# Antibody design against the Vibrio sulfur carrier protein ThiS

The antibody Fv described here covers several strands of ThiS, the loops beside them, an arginine on a helix and the C-terminal tail. This surface mixes nonpolar side chains with backbone groups available for hydrogen bonding. All structures and binding effects below come from computation rather than measurement.

Target sequence: MSDTEIRFNDKPLVLEKPTSVEQLVKEQELPETGFAIALNNKVLPRSKWADKQLEHGDSVNLFRAIAGG

Starting antibody: VH: QVQLVQSGAEVKKPGSSVKVSCKASGGTLSDYLVGWVRQAPGQGLEWVGSVIMRFGATNYARKFQGRVTITADKSSNIAYMELTSLRFEDTAVYYCARMYVQTDPTPKESGDGGLDVWGQGTTVTVSS VL: QSALTQPPSASGSPGQSVTISCTGTYNDIGKYNYISWYQQHAGKVPKLMIFEVNKRASGVPDRFSGSKSGNTASLTVSGLQAEDEADYYCSSLNFDNLKYVFGGGTKLTVL

Predicted complex (target, then binder):
Amino acid sequence: MSDTEIRFNDKPLVLEKPTSVEQLVKEQELPETGFAIALNNKVLPRSKWADKQLEHGDSVNLFRAIAGG
Amino acid sequence: QVQLVQSGAEVKKPGSSVKVSCKASGGTLSDYLVGWVRQAPGQGLEWVGSVIMRFGATNYARKFQGRVTITADKSSNIAYMELTSLRFEDTAVYYCARMYVQTDPTPKESGDGGLDVWGQGTTVTVSS
Amino acid sequence: QSALTQPPSASGSPGQSVTISCTGTYNDIGKYNYISWYQQHAGKVPKLMIFEVNKRASGVPDRFSGSKSGNTASLTVSGLQAEDEADYYCSSLNFDNLKYVFGGGTKLTVL
């Protein structure tokens, strides 16, 4: 079985099982709120995270508007 | 200090298109979202859409979906907004403004939030 | 049109305090604290006054303050001065989908 490799915040990450964006967020222990995700340079609304399966070569980038910065 | 300098005023006919530029000087836009805000004569501020400069990721207000394209040239520190199928009600001053966007999960300690630097505005007049 | 509701006008005499309200939905105001206030003098570009509900932008006098209760954000201008006469806009960012909206604006008159 081939592993899926993505770029997560510009670093390689191997996914050993089928993983949705929502599952990735949980496995990376990210905060529940306060950030957004660009998947392949498009904003992916939080409402779509559970249904979006990650594929080999996907680029996942987090970003947030810091109120103080 | 960072300044956002916009392209000059435009007079356009209905049905045509306009492309407004927004260039940063005195700093980079690489850690910023550039938002586009318009203001029709005597009216309030209206959000058009934005681009995350580092990624080129866009988000458009529903009212403008299908007619607006916002792009980033991050190497030149320029954002563009193109509005097509112009109507008389698109007559407005179009502003660009920046907002800091952190691209890693570790919070930064300082800096202003919100749209902290605004361009001078570009007047777009749609008339026949 | 505007997703956030502000009174169209407000007024006060010099030295008094004026509060401008900004009401929206839970998703626009109550859920997150990405709420800002902008001042716009006639013929000028907007200026950021308050961000993150209650933080003053650099160079903004401390007589400008912000707050939020439930789905209503408020801007208070104390010690009112003639130069405070301007239009004021609230805004919010919902970070679930990057929705950004402005209020309809409030014209503040100093009597």

Numbering runs sequentially along each chain. At the start, heavy-chain I52 and V101 and light-chain L98 meet target F63. Light-chain F95 lies across target F35, A36, R64 and A65, while light-chain D96 forms a salt bridge with target R46. Each variant is made from, and compared with, the best design so far.

## Heavy-chain CDR-H2 and CDR-H3

Heavy-chain A57->Q with V101->I is expected to hurt. Originally, A57 in CDR-H2 rests against target N41 and V101 in CDR-H3 against target F63. The variant cannot be placed reliably on the target, so crowding by either larger side chain is only a guess.

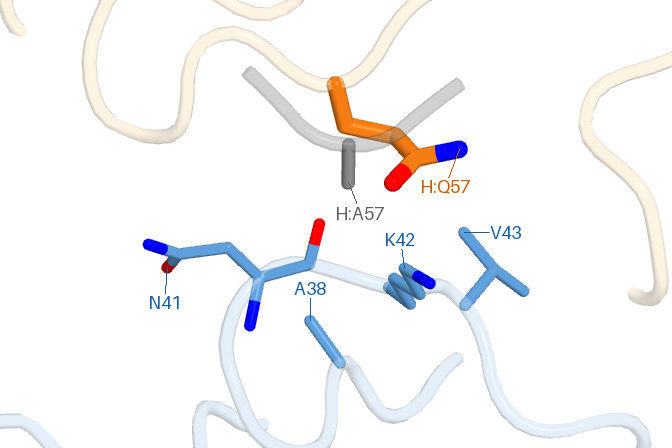
Heavy-chain A57->Q near target N41, K42 and V43, with the old side chain gray, the new one orange and the target blue. Here and below, any dashes link polar atoms that lie close in one sampled model; the description keeps to bonds found in a majority of the models.

Heavy-chain P107->E with K108->E, both in CDR-H3, leaves predicted binding about the same. P107 only grazes target R64, and K108 has no stable contact. E107 hydrogen-bonds to R64 through its backbone and E108 brushes it, but light-chain F51 loses target A67. Adding negative charge near this arginine brings no evident benefit, and neither mutation is kept.

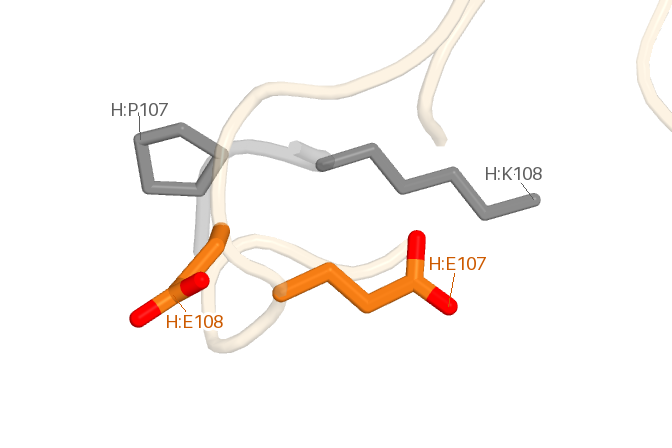
Heavy-chain P107->E and K108->E, with the old binder laid onto the new pose and no target residue near enough to draw.

The variant with heavy-chain G56->S and Y100->F is a better predicted binder. Position 56 skims target N41 before and after, and position 100 stays against target I66. Removing a hydroxyl may suit that nonpolar neighbor, but the contacts do not explain the gain. Both mutations carry forward.

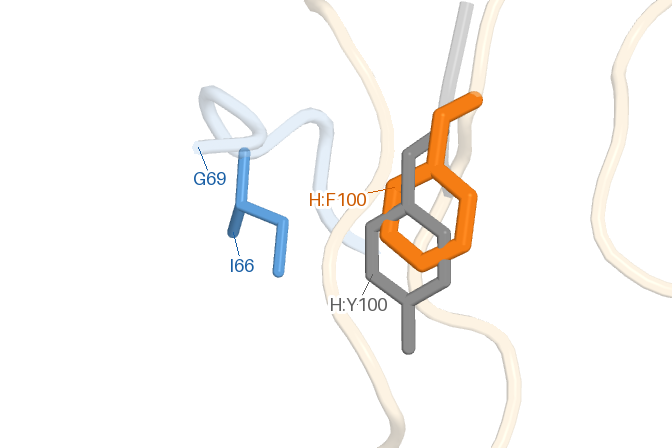
Heavy-chain Y100->F beside target I66 and G69.

Combining heavy-chain A57->N, T58->A, Q102->D and G111->D is predicted to weaken binding greatly. Beforehand, A57 touches target K42, T58 hydrogen-bonds to the backbone of target N41 and V43, and G111 grazes target I66 and A67. Q102 pairs backbones with target R64 and lies against it and I66. No dependable bound structure emerges. Disturbing these backbone pairings could be costly, though no single mutation can be blamed.

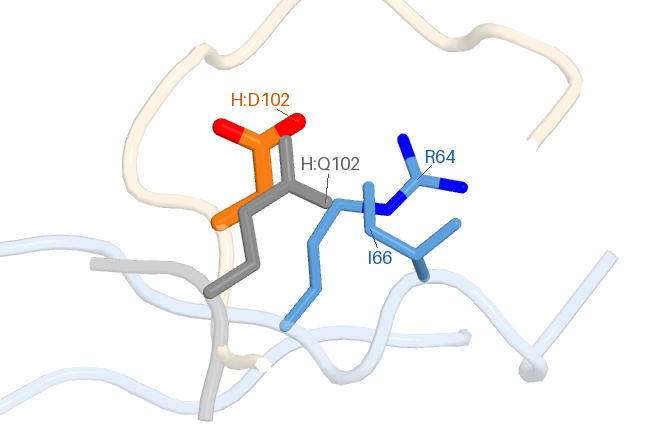
Heavy-chain Q102->D near target R64 and I66.

## CDR-H3, the tail and the nonpolar patch

Heavy-chain E109->K with D112->I gives a poorer predicted binder. Neither acidic residue holds a stable contact, and their replacements only brush target I66. Elsewhere, heavy-chain F55 gains a hydrogen bond to target N41 while heavy-chain A57 loses target K42. These small shifts offer no clear explanation.

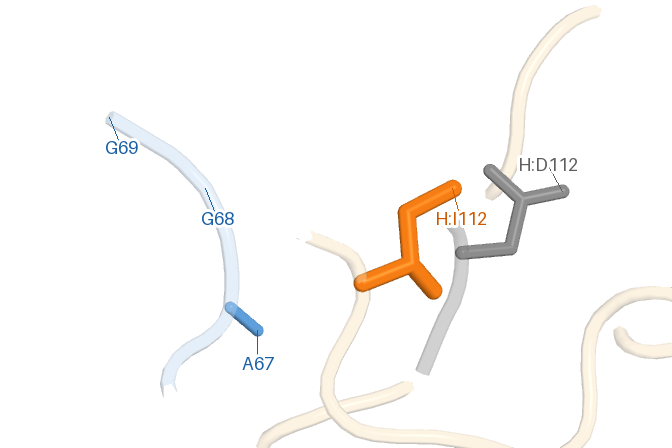
Heavy-chain D112->I near target A67, G68 and G69.

Together, heavy-chain S56->R, F100->G, P105->F and E109->K are predicted to strengthen binding. Where P105 has no lasting contact, F105 settles against target L30, P31, F35 and L62, a nonpolar patch well suited to an aromatic ring. Position 100 trades side-chain contact with target I66 for a backbone hydrogen bond to it. R56 still only skims target N41, and K109 lightly touches target I66 and A67. Filling the patch is a plausible cause, although this variant does not isolate it. All four mutations are kept.

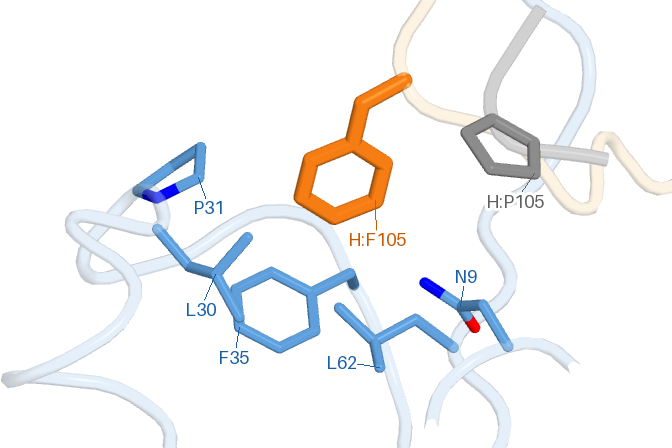
Heavy-chain P105->F with target L30, P31, F35 and L62.

## CDR-L3 and CDR-H2 around the target strands

Light-chain F95->I with N97->K is expected to hurt considerably. I95 keeps target F35 and A36 and picks up G34, but no longer reaches R64 and A65 as the ring does. K97 loses the asparagine's slight contact with target V43 and P45. Heavy-chain K108 and light-chain K55 also let go of the tail. Either mutation, or the pair, could be responsible.

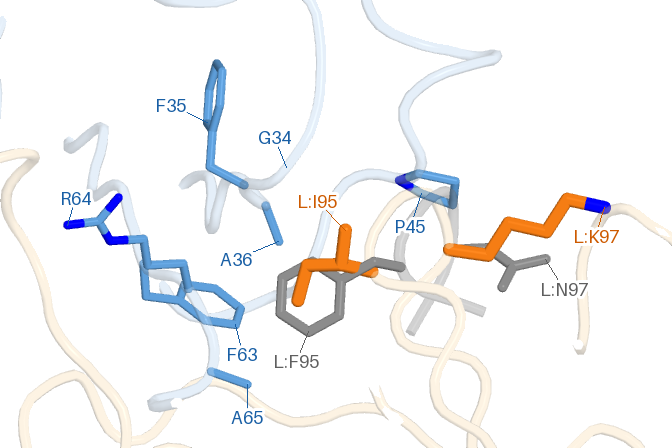
Light-chain F95->I and N97->K near target F35, A36, P45, R64 and A65.

A much poorer predicted binder results from heavy-chain A57->S with light-chain L98->R. Before the change, A57 touches target K42 and L98 sits against target V43 and F63. The variant's placement is uncertain. A long, charged arginine probably fits badly between those nonpolar side chains, though the serine may contribute.

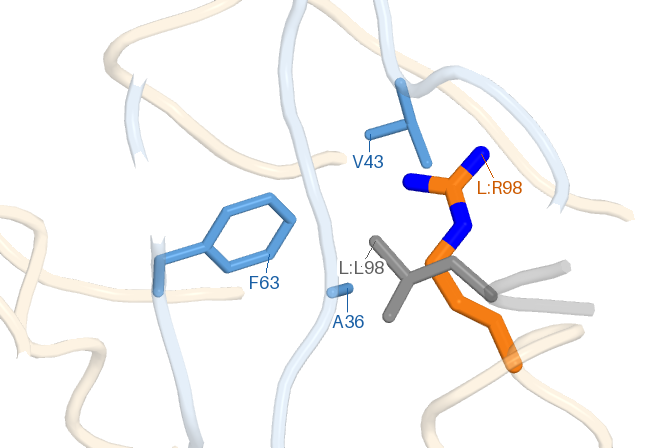
Light-chain L98->R near target A36, V43 and F63.

Heavy-chain A57->G with T103->S is predicted to weaken binding. Without its methyl group, position 57 loses target K42 and merely grazes N41. S103, like the threonine, lightly touches target L62 and F63, and also brushes N9. The lost alanine contact or a looser CDR-H2 may account for the decline.

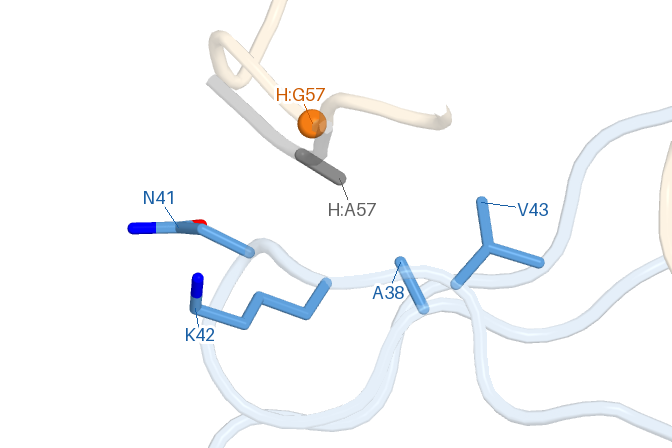
Heavy-chain A57->G beside target N41, K42 and V43.

Pairing heavy-chain I52->V with V101->L is expected to help. The smaller V52 stays against target F63, while L101 presses on that ring where V101 now only skims it. Heavy-chain D104 also gains a backbone hydrogen bond to target R64. Shortening one aliphatic side chain and lengthening the other may improve the fit around F63. Both join the best design so far.

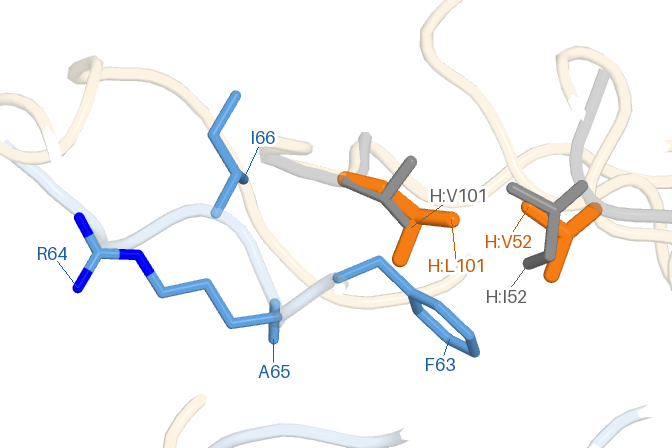
Heavy-chain V101->L and I52->V with target F63, R64, A65 and I66.

With heavy-chain G100->Q and light-chain F95->I, predicted binding is essentially unchanged. Q100 retains the backbone bond to target I66 and adds side-chain contact there. I95 gives up target F63, R64 and A65 while reaching G34, and the salt bridge from light-chain D96 to target R46 disappears. Gains may offset losses, so replacing F95 is not always costly overall. Neither mutation is retained.

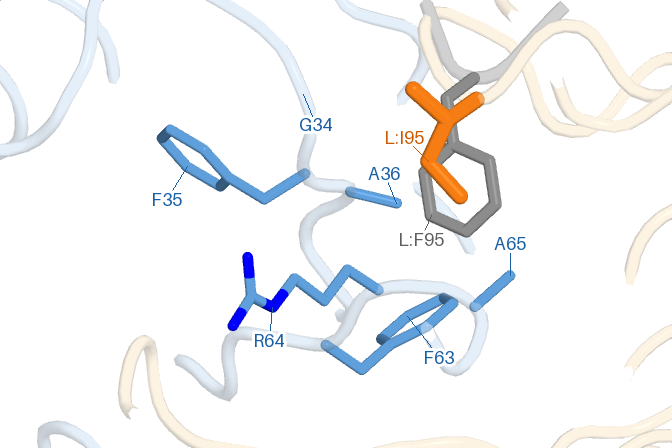
Light-chain F95->I near target G34, F35, A36, F63, R64 and A65.

## The helix arginine and the tail

Light-chain Y34->F with D96->S is expected to hurt. In CDR-L1, either ring at position 34 contacts target A65. S96 still touches target R46 and pairs with its backbone, but a neutral serine cannot form the salt bridge. That loss is the likelier cause, though the missing tyrosine hydroxyl may also matter.

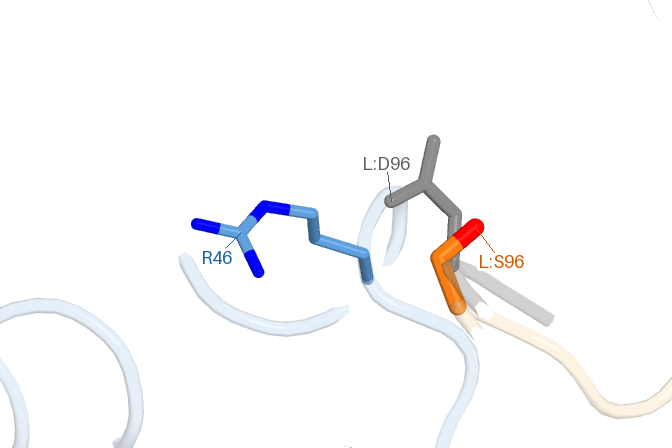
Light-chain D96->S beside target R46.

Heavy-chain D112->I with G113->S yields a better predicted binder. Both original residues only graze target I66. S113 now rests against it, I112 brushes it and A67, and heavy-chain K109 gains a backbone bond to target A67, although heavy-chain D104 loses its bond to target R64. CDR-H3 may be lying more closely along the tail. D112->I also appears in an earlier, poorer variant, so its value seems to depend on context. Both mutations carry forward.

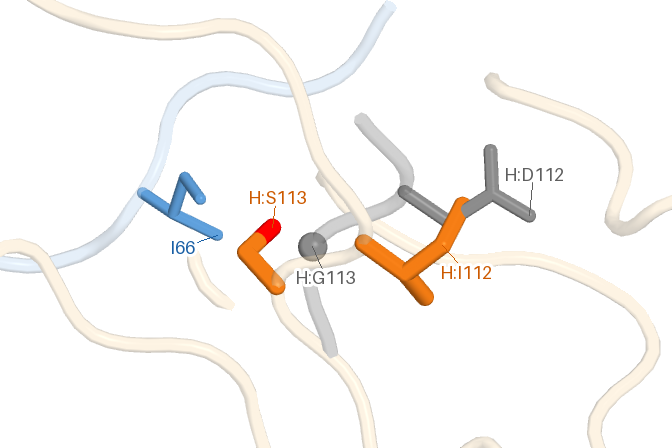
Heavy-chain G113->S and D112->I beside target I66.

## Aromatic side chains across the interface

Heavy-chain F55->L combined with light-chain Y34->I, E52->T and L98->Y is predicted to weaken binding. L55 keeps target N61 and F63 but loses A38, and T52 lacks the glutamate's hydrogen bond to the backbone of target G68. I34 still meets target A65, while Y98 adds target A36 to V43 and F63. Heavy-chain contacts with target K42 and R64 also fall away. The shorter side chains may lack reach, but their effects cannot be separated.

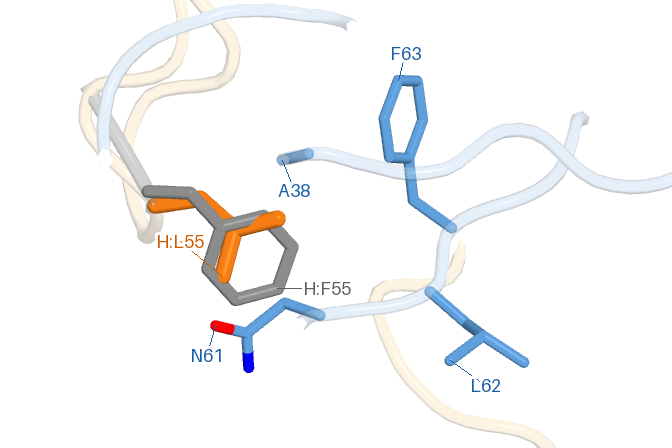
Heavy-chain F55->L near target A38, N61, L62 and F63.

The variant carrying heavy-chain F105->I and light-chain L98->Y is a poorer predicted binder. I105 touches only target L62, leaving L30, P31 and F35 behind. Y98 keeps target F63 but exchanges V43 for A36. The patch appears to need a broad ring, although the tyrosine may share the blame.

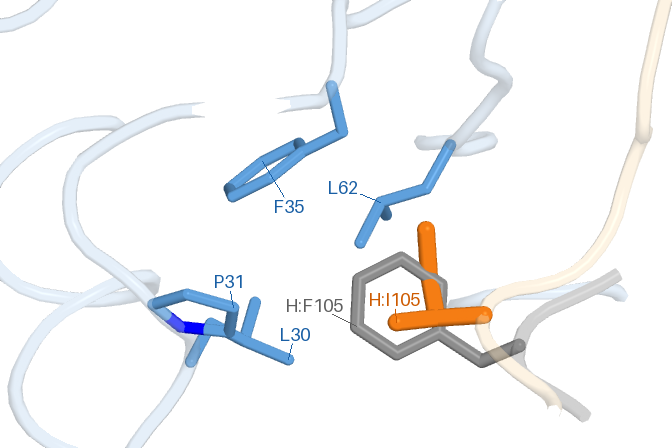
Heavy-chain F105->I with target L30, P31, F35 and L62.

## What the predictions favor

The best design overall carries heavy-chain I52->V, G56->R, Y100->G, V101->L, P105->F, E109->K, D112->I and G113->S, with the light chain unchanged. It is a far better predicted binder than the start, and its interface is modelled with confidence.

Final antibody: VH: QVQLVQSGAEVKKPGSSVKVSCKASGGTLSDYLVGWVRQAPGQGLEWVGSVVMRFRATNYARKFQGRVTITADKSSNIAYMELTSLRFEDTAVYYCARMGLQTDFTPKKSGISGLDVWGQGTTVTVSS VL: QSALTQPPSASGSPGQSVTISCTGTYNDIGKYNYISWYQQHAGKVPKLMIFEVNKRASGVPDRFSGSKSGNTASLTVSGLQAEDEADYYCSSLNFDNLKYVFGGGTKLTVL

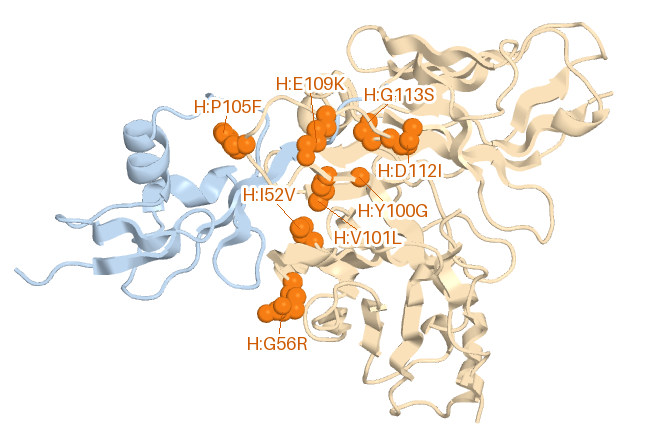
The final complex, with the target pale blue, the binder pale orange and side chains that differ from the start as orange spheres.

The predictions favor nonpolar side chains around target F63: heavy-chain V52, F55 and L101, and light-chain F95 and L98. They also favor an aromatic ring at heavy-chain 105 covering target L30, P31, F35 and L62, and an acidic residue at light-chain 96 facing target R46.

Backbone hydrogen bonds hold the edges. Heavy-chain T58 pairs with target N41 and V43, heavy-chain Q102 with target R64, and heavy-chain K109 and G111 with the tail. Small heavy-chain S113 fits beside target I66, and light-chain E52 and K55 reach the backbone of target G68.

The changes to avoid are less certain because each comes with other mutations. Every variant replacing heavy-chain A57 or light-chain L98 is a poorer predicted binder. The predictions also argue against smaller side chains at heavy-chain 55 and 105, and against removing the charge opposite target R46.